Designing a minibinder against CheZ

The target, chemotaxis protein CheZ from Alphaproteobacteria: MNDRPDLSGIGEEELADFLAFQEKVRDTNINELTLLATDYLNHFNEIVMTLEMIPDMPELLEDAKEWHPKGYQEHMLDSTFSDRELAAEAYNHVPNKFRAPFEQTISQIDNLIATTIDRIEGDLAQGNMDLVRENATALSRVIQQLMDVAGGIINGSAKTMEQSEIDIMIG

The starting binder, 63 residues long: SMYARFAEAGFTREQYERALDYLEALVMMLDEPEKVYSILRNLGVPERMIELFEDEIEEVYSQ

Here is the predicted structure of the unmutated complex.
Amino acid sequence: MNDRPDLSGIGEEELADFLAFQEKVRDTNINELTLLATDYLNHFNEIVMTLEMIPDMPELLEDAKEWHPKGYQEHMLDSTFSDRELAAEAYNHVPNKFRAPFEQTISQIDNLIATTIDRIEGDLAQGNMDLVRENATALSRVIQQLMDVAGGIINGSAKTMEQSEIDIMIG
Amino acid sequence: SMYARFAEAGFTREQYERALDYLEALVMMLDEPEKVYSILRNLGVPERMIELFEDEIEEVYSQ
């Protein structure tokens, strides 16, 4: 693939720091184009699956309520990812141009998960199972699409809403 | 209809319907229009399309 991230606008010192660190992650599971690893997204996979199951298994709401946001470096250090310590260190060298939109996307995912859990709890308390299913399905899909955005940032790509990209994100 | 404005701006019905699906899910769950706009932009919805939805989004939060 010849698509590389756009490095324009990164200050000279920050860019030099990033480029110097790239060599340390070559041949690892950390993406050298961004210094980010997709292993972090596994943090969200369990909660997304749980949310999708609640309409058929309402007792899983209590499991969902135990989920909490976890930062990138904390996740890596708590994980069994083979490059976990390097991934946590490399994060300090990710240019703000990539880290800021990445962290914004994670914040949006965290907020949507929390909001979905609260809404489903309320719907269950009212006995409105049609609404539980509607909210769990719709929000799980949006959350997964935001996870795809985060994955794109990790892989060094940015995408706009185009017919082919929309089809990929939805399907 | 609402789609006519989007078609005049050059958007297909499929693009309109997908953006509308995002919008409907987000306005059910979020308590501020600014959060909806921010997520739509992050999902790659073109700014021109977001502008065409502004009146509907603001109406939802004016209640």

The site is a helical surface of CheZ, where hydrophobic L112, A138, L139, V142 and L146 lie among polar T105, Q108, N111, T115 and Q145 and positively charged R119 and R141. The binder meets it mainly with helices 2 and 3. Every mutation is in the binder, and every residue numbered above 100 is the target's. All structures and outcomes here are computed predictions, with nothing measured.

1. Q: What does Y22H, in helix 2, do to the starting design? A: The mutant scores below it. Histidine, like tyrosine, hydrogen bonds to target Q145 and rests against it, although the binder shifts position. The smaller ring may cover this surface less well, but the contacts do not settle the cause.

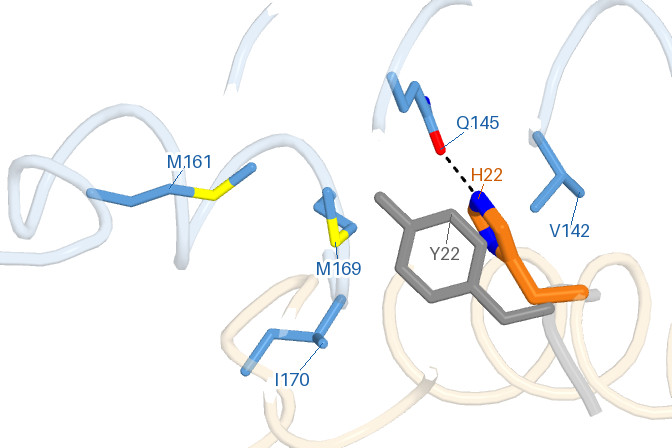
Y22H near target V142 and Q145, with the old side chain gray, the new one orange and target residues blue. In every panel, a dashed line is a polar contact in that particular model; the description keeps to bonds found in a majority of the models.

2. Q: How does I39L, in helix 3, compare? A: It scores below the start, which remains the running best. Leucine touches the same target residues, Q108, L112 and L146, but the binder moves. Its L43 gains contact with V142, while Y22 loses the hydrogen bond to Q145 and L30 leaves L112. Isoleucine's branching may help seat the whole interface.

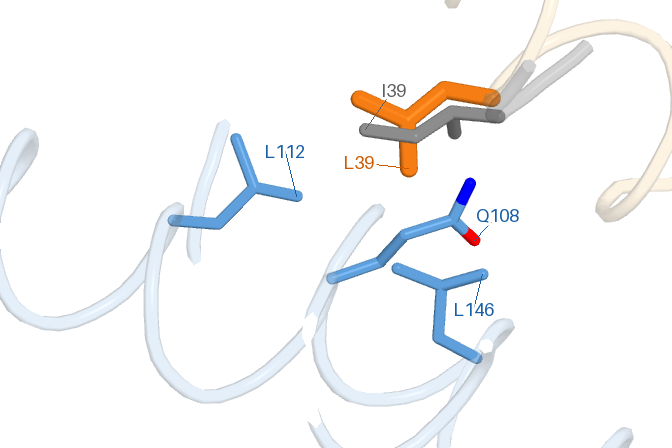
I39L with target Q108, L112 and L146.

3. Q: What comes of A19M+I39S+L43F+P46M? A: This mutant scores far below the running best and cannot be placed reliably on CheZ. Binder A19 and P46 have no stable contacts to lose, whereas I39 and L43 both lean on target L146. Putting a small polar residue and a bulky ring there plausibly spoils the packing, though no mutation is tested alone.

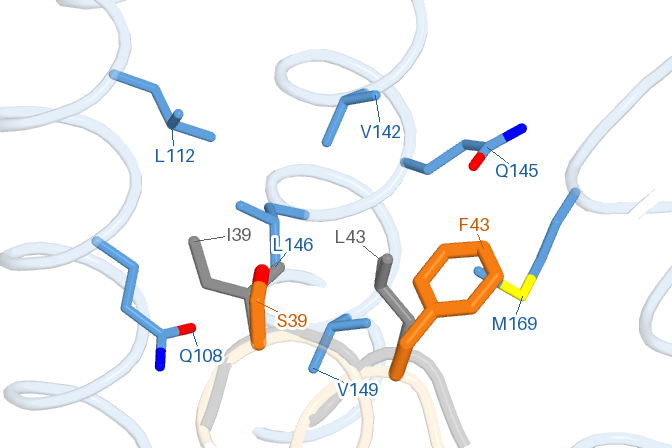
L43F+I39S laid onto the earlier design's pose, near target L112, Q145 and L146.

4. Q: What happens when K35E reverses a charge in helix 3? A: The mutant scores above the running best and replaces it. Lysine only grazes target N111, while glutamate forms a hydrogen bond, as suits a carboxylate facing an amide. The binder also shifts, bringing its L26 against V142 and its D31 into a salt bridge with R119, so the benefit may be partly indirect.

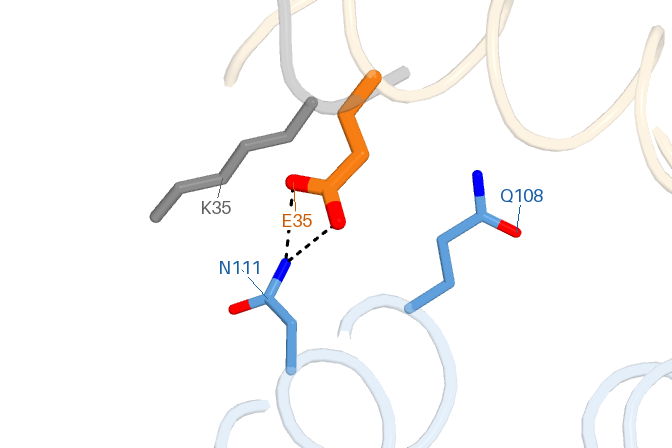
K35E beside target Q108 and N111.

5. Q: With E35 in place, how does G10L+A25Y+L26V+L43V fare? A: It scores far below the running best, and no dependable bound arrangement emerges. Binder G10 has no regular partner, but A25 sits on target A138, L26 on L112 and V142, and L43 on Q145 and L146. Tyrosine may crowd its spot while the valines fall short of theirs, but the effects cannot be separated.

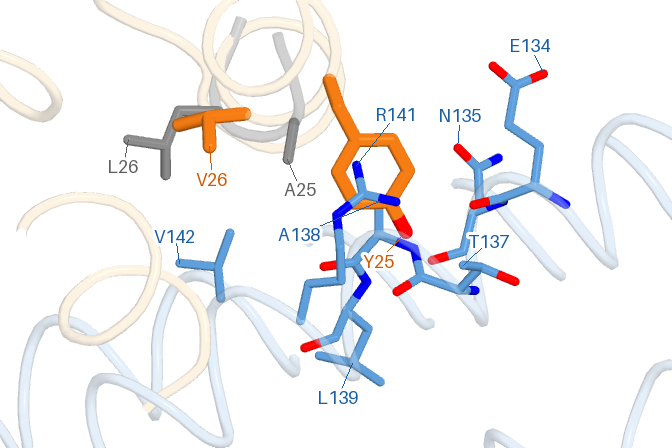
A25Y+L26V laid onto the earlier design's pose, near target A138, L139 and V142.

6. Q: And L43I alone, in helix 3? A: This scores above the running best and is carried forward with K35E. Both side chains lie against target Q145 and L146, so the contacts leave the gain unexplained. Isoleucine may fit the same hydrophobic volume more snugly.

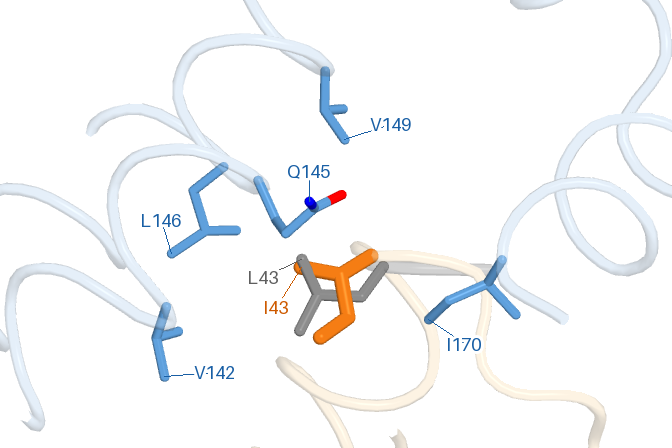
L43I among target V142, Q145, L146 and V149.

7. Q: What follows from D31W, in the loop between helices 2 and 3? A: The mutant scores below the running best. Aspartate's salt bridge with target R119 gives way to a glancing touch from tryptophan, and binder M29 loses contact with V142. The large neutral ring apparently does not make up for the charge pair.

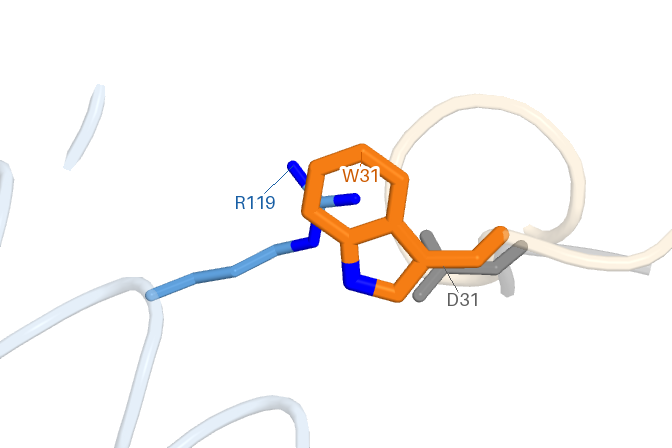
D31W next to target R119.

8. Q: Where does M28V+M29W+N42S+P46V land? A: It scores far below the running best. Binder positions 28 and 29 lose their backbone hydrogen bonds to target R119, although W29 lies against that arginine. S42 keeps the bond to Q108 but loses T105 and L146. New contacts appear, including V46 on target D167, yet the binder's D31 salt bridge goes, as do its contacts from A25 to A138 and from I39 to L146. No single mutation can take the blame.

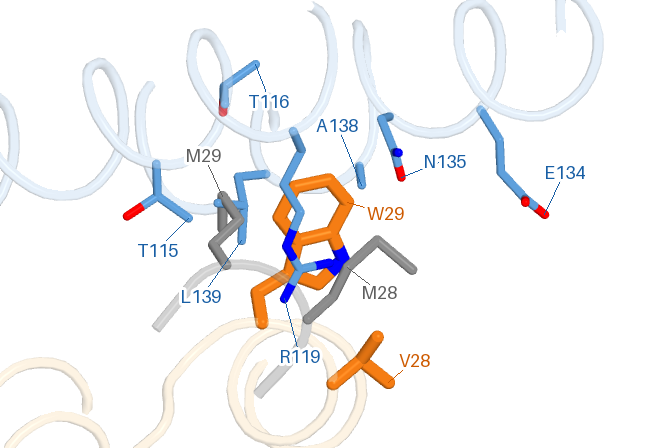
M29W+M28V near target T115, R119, N135 and L139.

9. Q: What does M29V, at the end of helix 2, do by itself? A: It scores about level with the running best and is not kept. Methionine reaches target L112, A138, L139 and V142 and makes a backbone hydrogen bond to R119, whereas valine nestles against T115, R119 and L139. Binder Y22 and A25 gain packing while L26, M28 and L30 lose some, which suggests an even trade.

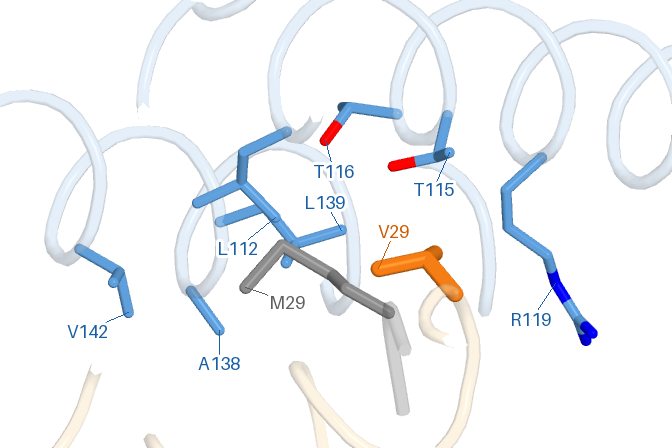
M29V with target L112, T115, R119 and L139.

10. Q: What about D21E+L23A+M28V+M29V, all in helix 2? A: The combination scores above the running best, and all four mutations are kept. Where D21 hardly reaches target R141, the longer E21 forms a salt bridge. V28 rests on R119, V29 on T115, R119 and L139, and position 23 still has no lasting contact. Binder Y22 and A25 gain packing, while Y22's hydrogen bond, L30's contact with L112 and D31's salt bridge disappear. Since M29V alone is neutral, the new charge pair is a plausible contributor, but it is not isolated.

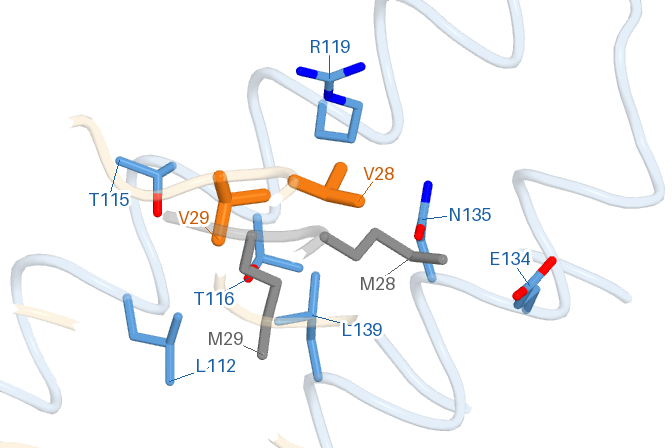
M29V+M28V beside target T115, R119 and L139.

11. Q: How does this design respond to R18H+V29I+S38T+N42T? A: The mutant scores far below the running best. I29 adds contact with target L112, but H18 lets go of I170, T38 loses serine's hydrogen bond to Q108, and T42 bonds to Q108 without T105. The thinner polar network on helix 3 may matter, though the four mutations are confounded.

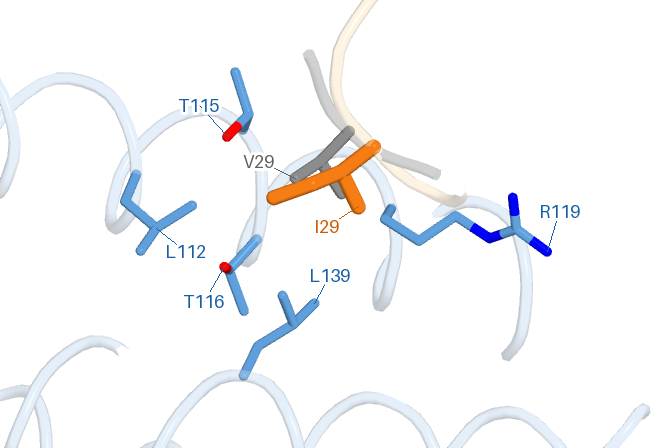
V29I among target L112, T115, R119 and L139.

12. Q: What is the effect of N42D, in helix 3? A: It scores below the running best. Aspartate retains the hydrogen bond to target T105 and the contact with L146, but loses the bond to Q108. Asparagine's amide can both donate and accept hydrogen bonds, so the missing donor or the added charge is a likely cost.

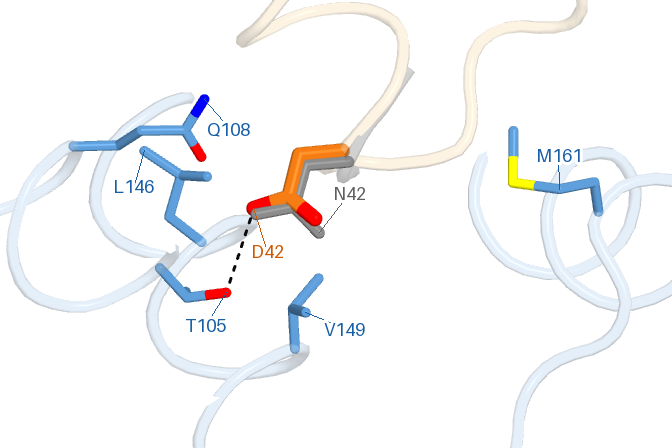
N42D with target T105, Q108 and L146.

13. Q: How does A25M, in helix 2, turn out? A: Methionine scores below the alanine of the running best. Alanine touches both target A138 and L139, while the longer side chain keeps only A138. A small residue probably lets the helices approach more closely.

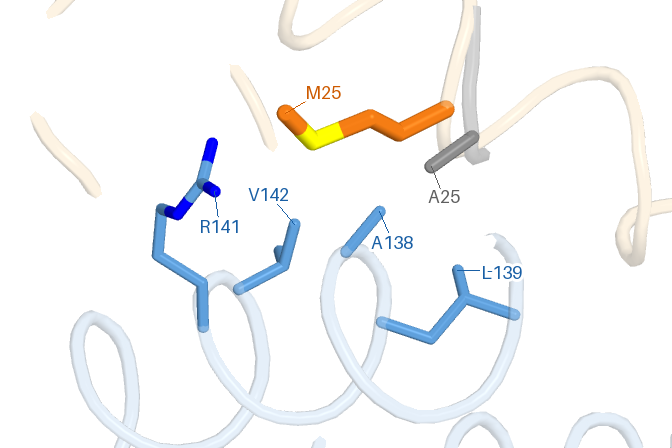
A25M near target A138, L139 and V142.

14. Q: What does R18K do in helix 2? A: The mutant scores about the same as the running best, so R18 stays. Arginine lies against target I170, and lysine against neighboring M169. Either long side chain seems able to offer a nonpolar stretch to this patch.

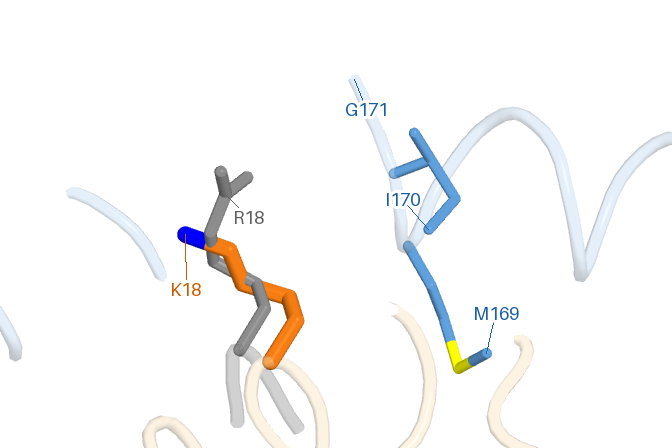
R18K beside target M169, I170 and G171.

15. Q: And T12S, in a binder loop? A: It scores roughly even with the running best and is not adopted. Neither residue has a persistent contact with CheZ, consistent with the lost methyl group mattering little.

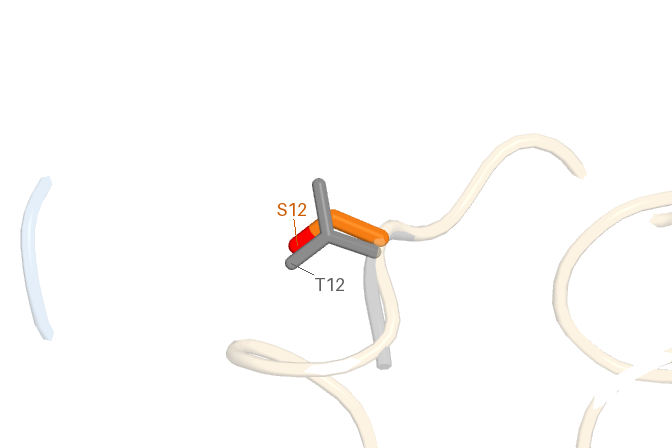
T12S, with no target residue close enough to draw.

16. Q: What happens with N42Y, in helix 3? A: This mutant scores far below the running best, and its placement on CheZ is uncertain. Asparagine bonds to target T105 and Q108 while touching L146. Tyrosine's ring is probably too large to reproduce that arrangement.

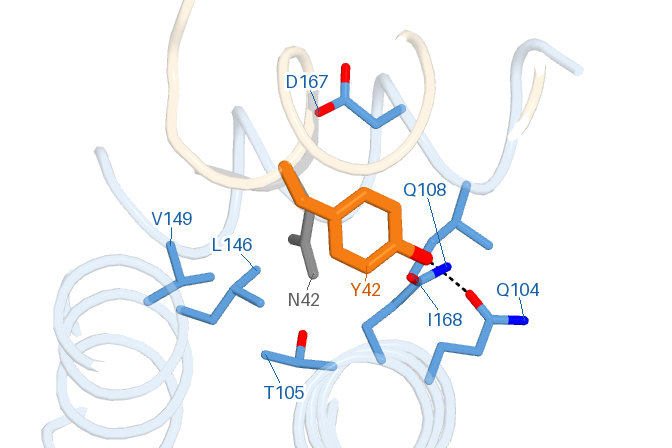
N42Y with target T105, Q108, L146 and V149.

17. Q: How does Q15E, in helix 2, compare? A: It scores on a par with the running best, which keeps Q15. Glutamine skims target I166, D167 and I170, while glutamate settles against M169. The new contact brings no evident gain in predicted binding.

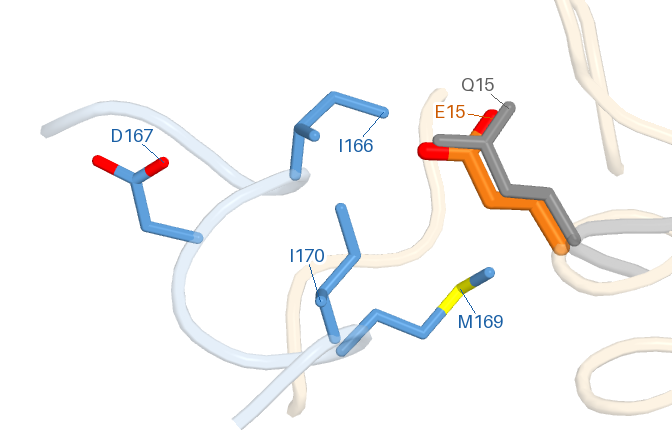
Q15E near target I166, D167, M169 and I170.

The overall best is mutant 10, which carries D21E+L23A+M28V+M29V+K35E+L43I, scores far above the start and has a confidently predicted interface.

Its sequence: SMYARFAEAGFTREQYERALEYAEALVVVLDEPEEVYSILRNIGVPERMIELFEDEIEEVYSQ

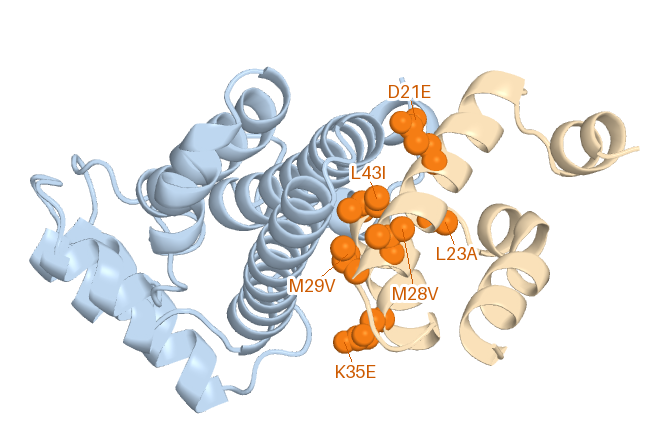
The final complex, with the target pale blue, the binder pale orange and side chains that differ from the start as orange spheres.

What does CheZ want from a binder? The predictions favor a closely fitted hydrophobic center. On binder helix 2, that means tyrosine at 22 against target V142 and Q145, a small alanine at 25 against A138 and L139, and leucine at 26 against L112 and V142. Valines at 28 and 29 fit beside target R119, though methionine serves about as well at 29. On helix 3, isoleucine is preferred to leucine at both 39 and 43, around target L146.

Around that center, the predictions favor matched polar groups: binder N42 bridging target T105 and Q108, S38 bonding to Q108, and E21 pairing with R141, although the last two are never tested alone. Glutamate is preferred to lysine at 35, even though its bond to target N111 is not among the final design's main contacts. Binder positions 12, 15 and 18 tolerate the conservative single mutations tried. The changes to avoid are extra bulk at 25, histidine at 22, tryptophan at 31, an acid or a large ring at 42, and combinations that sharply resize several central side chains or strip hydrogen bonds from helix 3.